Side-chain swaps in a minibinder designed against General stress protein 26

The target was General stress protein 26 from Micromonospora, represented by a sequence that may be one domain of it: MSSDRPRSDDVRRRVTELVRAARTCVLTTFGLDGRLVGRPMLLQQAEFDGDLWFFAYADSTKVRQIRVNPEVNAAFPDHGNQAWVSLSGTAQEAYDPERARRLWSPPLWIWFPDGPATSGLTLLRVRVSSAVHWDAPGGSRLDLLDPARGKVPERPPRPARNREVRF

The starting design was an 85-residue minibinder with this sequence: MKKLTKKEEKKELKKDLEIIKAVAEGGDVDMSKISKRGLKRLTRMTPKERHKARKNGEDDKFERYEQFYDDLFMKYMYLELEDSQ

Modelled complex:
Amino acid sequence: MSSDRPRSDDVRRRVTELVRAARTCVLTTFGLDGRLVGRPMLLQQAEFDGDLWFFAYADSTKVRQIRVNPEVNAAFPDHGNQAWVSLSGTAQEAYDPERARRLWSPPLWIWFPDGPATSGLTLLRVRVSSAVHWDAPGGSRLDLLDPARGKVPERPPRPARNREVRF
Amino acid sequence: MKKLTKKEEKKELKKDLEIIKAVAEGGDVDMSKISKRGLKRLTRMTPKERHKARKNGEDDKFERYEQFYDDLFMKYMYLELEDSQ
Repeated sequence: MSSDRPRSDDVRRRVTELVRAARTCVLTTFGLDGRLVGRPMLLQQAEFDGDLWFFAYADSTKVRQIRVNPEVNAAFPDHGNQAWVSLSGTAQEAYDPERARRLWSPPLWIWFPDGPATSGLTLLRVRVSSAVHWDAPGGSRLDLLDPARGKVPERPPRPARNREVRF
Repeated sequence: MKKLTKKEEKKELKKDLEIIKAVAEGGDVDMSKISKRGLKRLTRMTPKERHKARKNGEDDKFERYEQFYDDLFMKYMYLELEDSQ
């Protein structure tokens, strides 16, 4: 069976699984001084189709930064599965009332207390251009930079071969 | 969750107001002193204060409110994880 499936389909499937399990990320943007800035974000959909969606206030710093430089990274650590995903792409505001309603979920009332009609509410669309993932085989953990106490990693963990896919 | 008396509610409100004042002034904030009720109150207040800071050209305050909102997000996620166990 399936050894003739394209490699990119397998990577896309694995990335989708990891994104779905994580539900949160650190979204990194370029600051106005050229420094990278990250913050936690809640992913607004259960499935990954090449786009990430986030609600935000349009006057927030991250949105103003994206308007100047749309390049972003979203990183999804999954400590329960000892896996990580790094997604690079471009972000833009893509507010649409129908999409906002479809993506709206009950936890968002905490962060946007006026609901879907919140003044200054926007949606960020991140069009992912590449993804890299790391999984621990059979594993207790995947750790490139944290030698165990009393141990020093001799090499990257076995699944440290990065797999990149374009979207 | 246990219902608070009116006196206890006023004490929590006063603590939350001191916290957001410390944010505005660039002071240290002890996130462990924020209750679940305080978390909800502060997530409602912080976007409003951030918007005022932007309108007034107070860029340092705006950035401190931005960071504080992310801190509130992480505290909420931590509390949700504890409740699921």

Every statement about binding here came from a prediction of the interface, with structures and outcomes alike computed rather than measured.

The first trial swapped F to W at position 62 and F to Y at position 73, both in the binder's third helix, and predicted binding was reduced. Binder F62 had rested on the target's loop residue S60, and binder F73 against a nonpolar patch formed by target P40, M41, L42 and W111. The variant could not be placed with confidence, so its contacts were unknown. A tyrosine hydroxyl may have been costly to bury, or tryptophan too bulky beside the loop. The starting design remained the current lead.

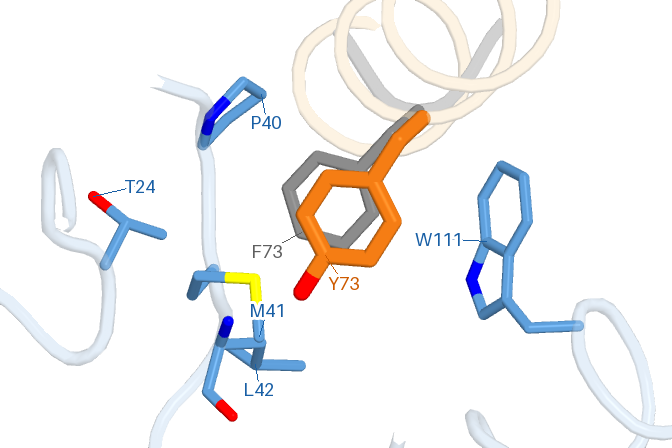
F to Y at position 73 near target P40, M41, L42 and W111, with the old side chain in gray, the new one in orange and target residues in blue. Only one of the repeated predictions is pictured each time, with dashes for its possible hydrogen bonds; a bond that most other predictions lack is treated as absent in the text.

The second trial combined R to K at position 54, F to Y at position 62, E to R at position 66 and F to G at position 73, giving a far poorer predicted binder. In the current lead, R54 of the second helix hydrogen-bonded to the backbone of target D59, and binder E66 to that of target T61. No reliable pose emerged for the variant. Glycine removed the side chain covering the nonpolar patch and tends to destabilize helices, while arginine reversed the charge at position 66. Either could have contributed.

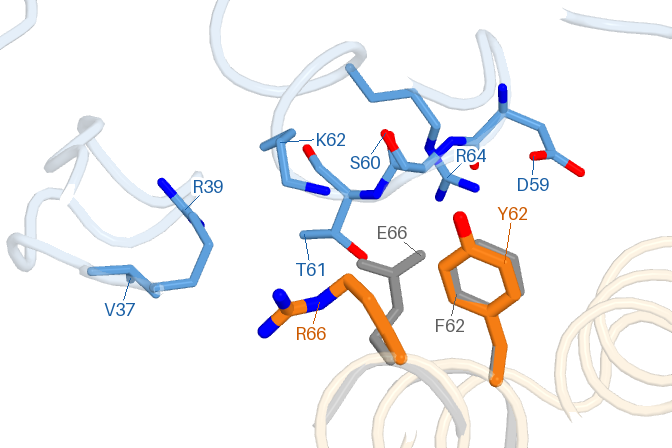
E to R at position 66 and F to Y at position 62, overlaid on the earlier design's pose near target D59, S60, T61 and K62.

In the third trial, D to L at position 70 with M to Y at position 74 was computed to be unfavorable. Both original residues projected from the third helix onto a target strand, binder D70 touching target R39 and P40, and binder M74 touching P40. Where the replacements would sit was uncertain. Leucine took away a negative charge next to the target's arginine, and tyrosine put a rigid ring in place of a flexible chain, so the cost may have been electrostatic or steric.

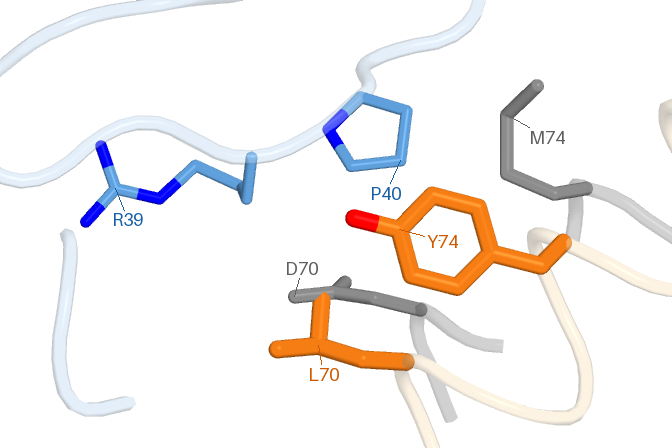
M to Y at position 74 and D to L at position 70, beside target R39 and P40.

The fourth trial swapped D to R at position 70 and L to Y at position 72, and predicted binding was sharply reduced. Binder L72 had only grazed target W111, and the new residues had no dependable modelled arrangement. Arginine at position 70 may have been repelled by target R39, although the ring at position 72 could also have interfered.

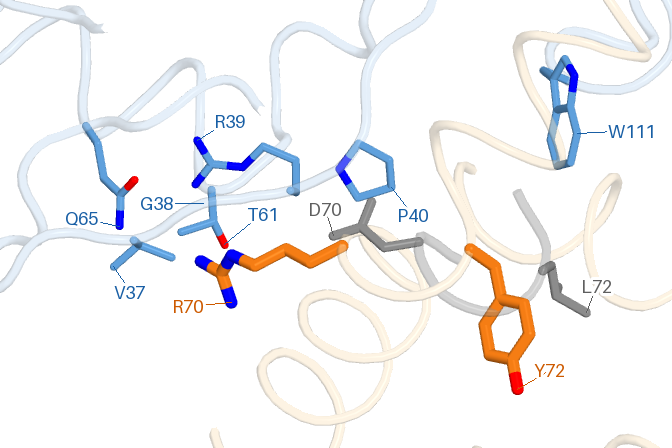
D to R at position 70 and L to Y at position 72, superimposed on the earlier pose with target R39, P40 and W111.

F to M at position 62 and E to R at position 66, paired in the fifth trial, made a much poorer predicted binder. Both original side chains had touched target S60, and the variant's placement was unresolved. Target T61 lay at the start of a helix, where exposed backbone amides generally welcome a carboxylate. Arginine could not accept hydrogen bonds as glutamate did, a plausible explanation, though the lost ring may also have mattered.

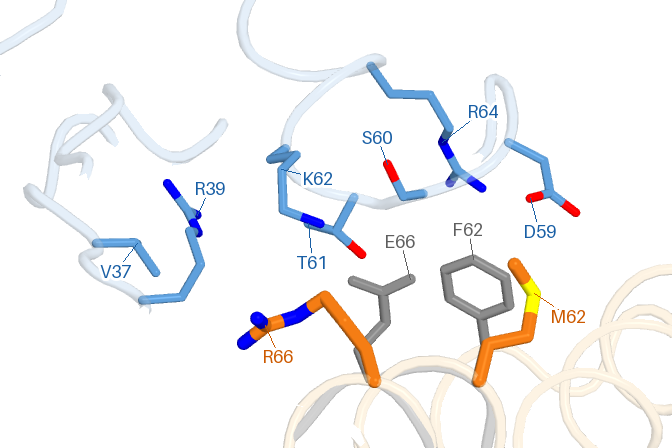
E to R at position 66 and F to M at position 62, laid onto the earlier pose near target S60, T61 and K62.

The sixth trial, R to T at position 54 with E to H at position 66, was computed to be strongly unfavorable. It replaced the side chains that bonded to the backbone of target D59 and T61, and yielded no trustworthy complex. Threonine was perhaps too short to reach the loop, and histidine a poor substitute for a negative charge.

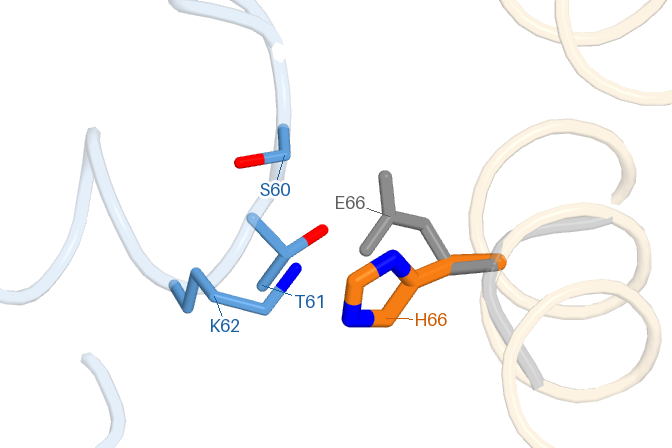
E to H at position 66, overlaid on the earlier pose beside target S60, T61 and K62.

With R to K at position 50 alone, in the seventh trial, predicted binding was essentially unchanged. The arginine, in the binder's second helix, had lain against target Y57, whereas lysine only brushed target D59. Arginine's contact with the ring therefore seemed to contribute little, and the starting design stayed the current lead.

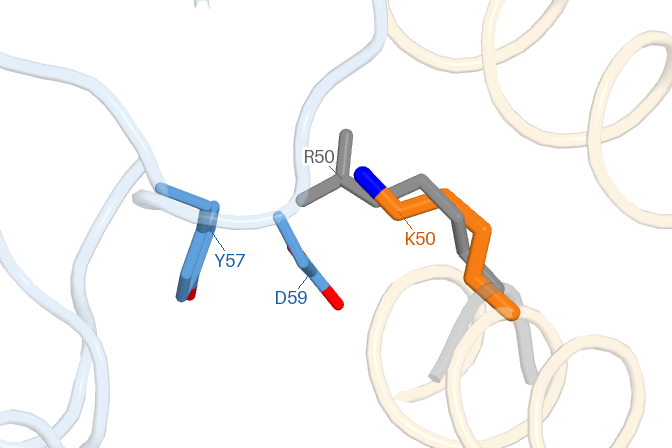
R to K at position 50, with target Y57 and D59.

The eighth trial swapped K to I at position 40 and F to M at position 73, and predicted binding was improved. Neither residue at position 40, in the binder's second helix, touched the target consistently. Binder M73 kept the ring's contacts with target P40, L42 and W111 but not M41, while binder M77 now reached target P40 and M41. A flexible nonpolar chain may have let the third helix settle more closely, though an indirect effect of the isoleucine could not be excluded. Both swaps entered the current lead.

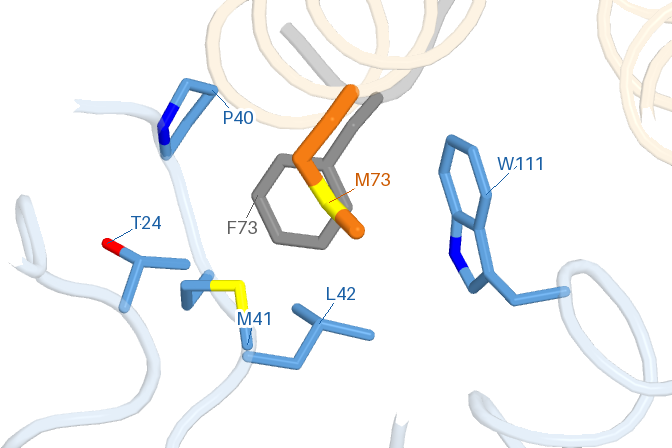
F to M at position 73, among target T24, P40, M41, L42 and W111.

In the ninth trial, R to K at position 54 and L to V at position 72 gave a poorer predicted binder. In the current lead, binder R54 lay against target R64 despite their like charges, and binder L72 against target W111. The variant's contacts could not be established. Lysine kept the charge but lacked the flat group that lets arginines stack, and valine is shorter and less suited to a helix than leucine, so either might have been responsible.

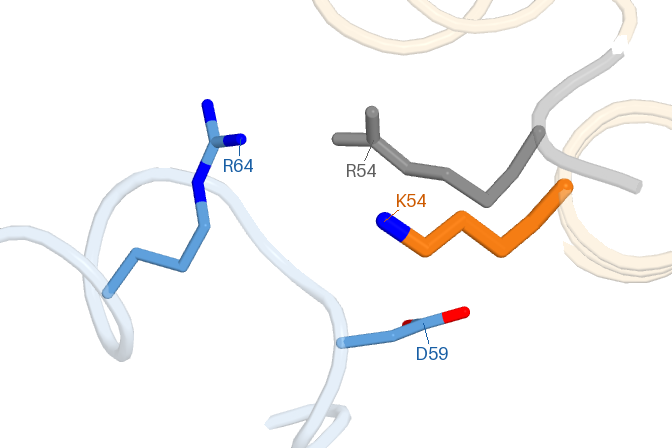
R to K at position 54, near target D59 and R64.

The tenth trial made a single swap, T to A at position 43, and predicted binding was greatly improved. The threonine, in the second helix, had hydrogen-bonded to the backbone of target I110 and touched both I110 and W111. Alanine gave up the bond but kept the packing, and neighboring binder R44 gained a hydrogen bond to the backbone of target W109 and a contact with I110. A small, helix-favoring residue probably allowed a closer fit that outweighed the lost bond. This variant became the current lead.

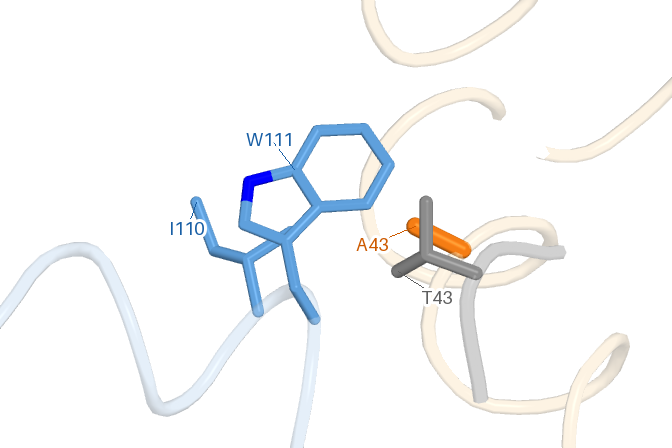
T to A at position 43, facing target I110 and W111.

R to S at position 54 and M to F at position 77, in the eleventh trial, left predicted binding about the same. Serine exchanged the bond to the backbone of target D59 for one to target R64. Phenylalanine retained contacts with target T24, P40 and M41 and added L42, while binder R44 lost touch with target I110. Gains and losses may have cancelled, and arginine was evidently not indispensable at position 54. Neither swap was kept.

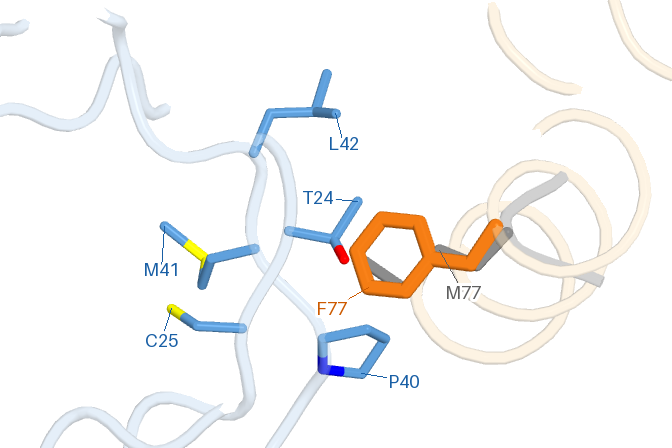
M to F at position 77, beside target T24, P40, M41 and L42.

The twelfth trial combined R to V at position 44, Y to R at position 69, L to V at position 72 and M to I at position 74, and was computed to be highly unfavorable. Binder V44 still touched target P113 but lost arginine's bond to W109 and contact with I110. Binder R69 preserved tyrosine's bond to the backbone of target W111, yet rested on target Y57 instead of W111. Positions 72 and 74 kept their partners, while binder M73 parted from target L42. Weaker packing around the target's W109 to W111 stretch was a likely cause, though no swap was isolated.

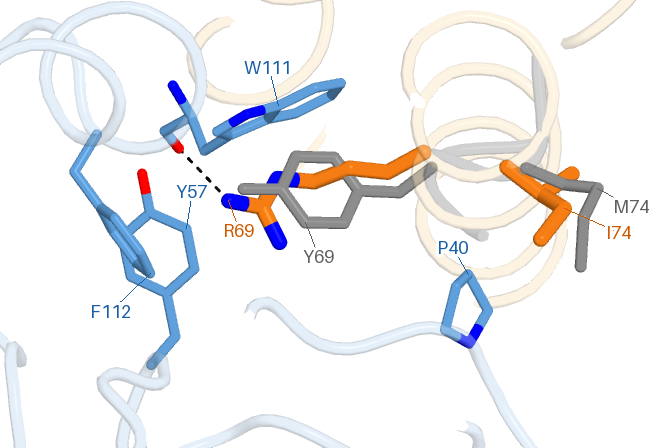
Y to R at position 69 and M to I at position 74, with target P40, Y57 and W111.

In the thirteenth trial, D to E at position 28, R to M at position 50, Y to L at position 69 and M to A at position 74 produced a better predicted binder. Position 28, in a binder loop, made no lasting contact before or after. Binder M50 settled against target Y57, which arginine had by then only skimmed. Binder L69 lost the backbone bond and scarcely reached target W111, and binder A74 only grazed target P40. Elsewhere, binder L39 met target W111, and binder H51 gained contact with target Y57 and a hydrogen bond to D59. Better seating of the second helix may have outweighed the losses on the third. All four swaps passed into the current lead.

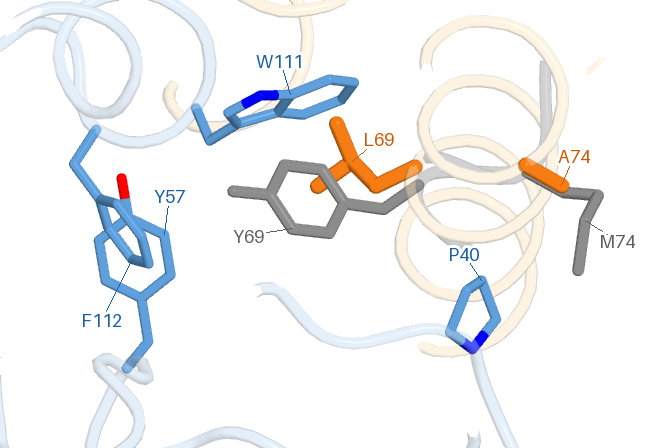
Y to L at position 69 and M to A at position 74, with target P40, Y57 and W111.

The fourteenth trial swapped E to D at position 66, and predicted binding was reduced. Aspartate kept the hydrogen bonds to target T61 but leaned on S60 instead, and binder D70 gained a salt bridge with target K62. However, binder H51 lost target Y57 and D59, and binder R44 lost target I110. The shorter chain may have held its bonds only by shifting the binder at the second helix's expense. Glutamate was retained.

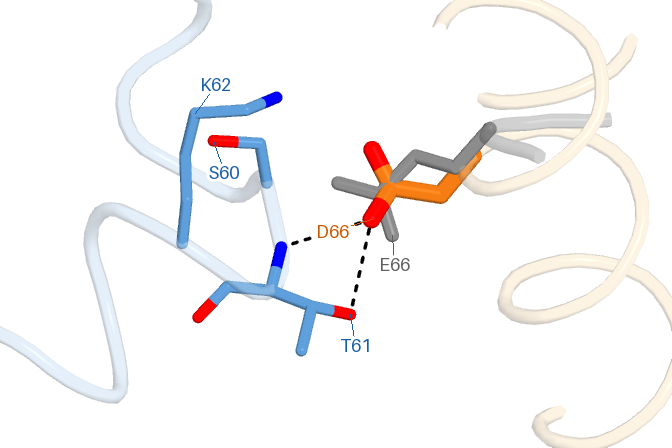
E to D at position 66, next to target S60, T61 and K62.

M to I at position 77, the fifteenth trial, was computed to be roughly neutral. Isoleucine touched only target T24, whereas methionine had also reached P40 and M41. The contacts did not explain why this loss cost so little, and the current lead stood.

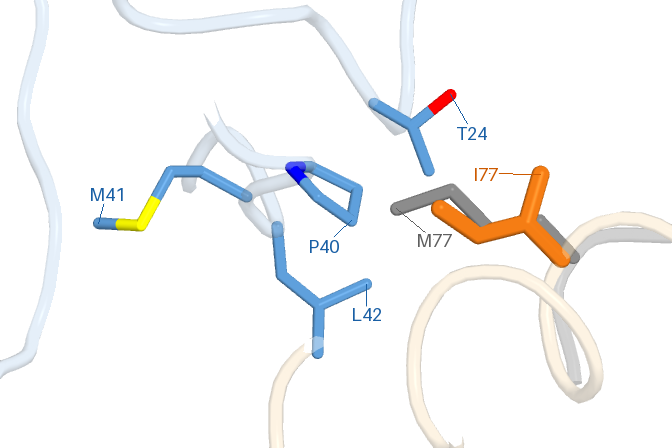
M to I at position 77, near target T24, P40, M41 and L42.

The best design overall came from the thirteenth trial and was a far better predicted binder than the start, with a confidently modelled interface. It carried E28, I40, A43, M50, L69, M73 and A74, in this sequence: MKKLTKKEEKKELKKDLEIIKAVAEGGEVDMSKISKRGLIRLARMTPKEMHKARKNGEDDKFERYEQFLDDLMAKYMYLELEDSQ

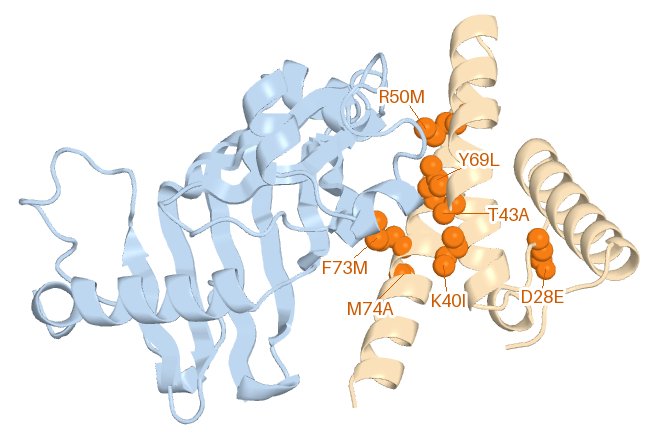
The final complex, with the target in pale blue, the binder in pale orange and side chains that differ from the start as orange spheres.

The predictions favored a binder whose second and third helices covered the target's nonpolar surface. Target I110 and W111 were enclosed by binder L39, I40, A43, L72 and Y76, with binder R44 bonding to the backbone of target W109. The clearest gain was a small residue at position 43. Toward target P40, M41 and L42, the favored design had flexible, nonpolar methionine at position 73, and another methionine at position 50 met target Y57, though both arrived with other swaps. Position 77 tolerated several hydrophobic side chains.

At the polar edge, the predictions favored full-length glutamate at position 66 for target T61, alongside binder H51 and R54 at target D59, binder F62 at target S60 and binder D70 at target R39. They disfavored shortening the glutamate. Less certainly, because these swaps came in combinations, they argued against arginine at positions 66 and 70, glycine or tyrosine at position 73, and valine at positions 44 and 72.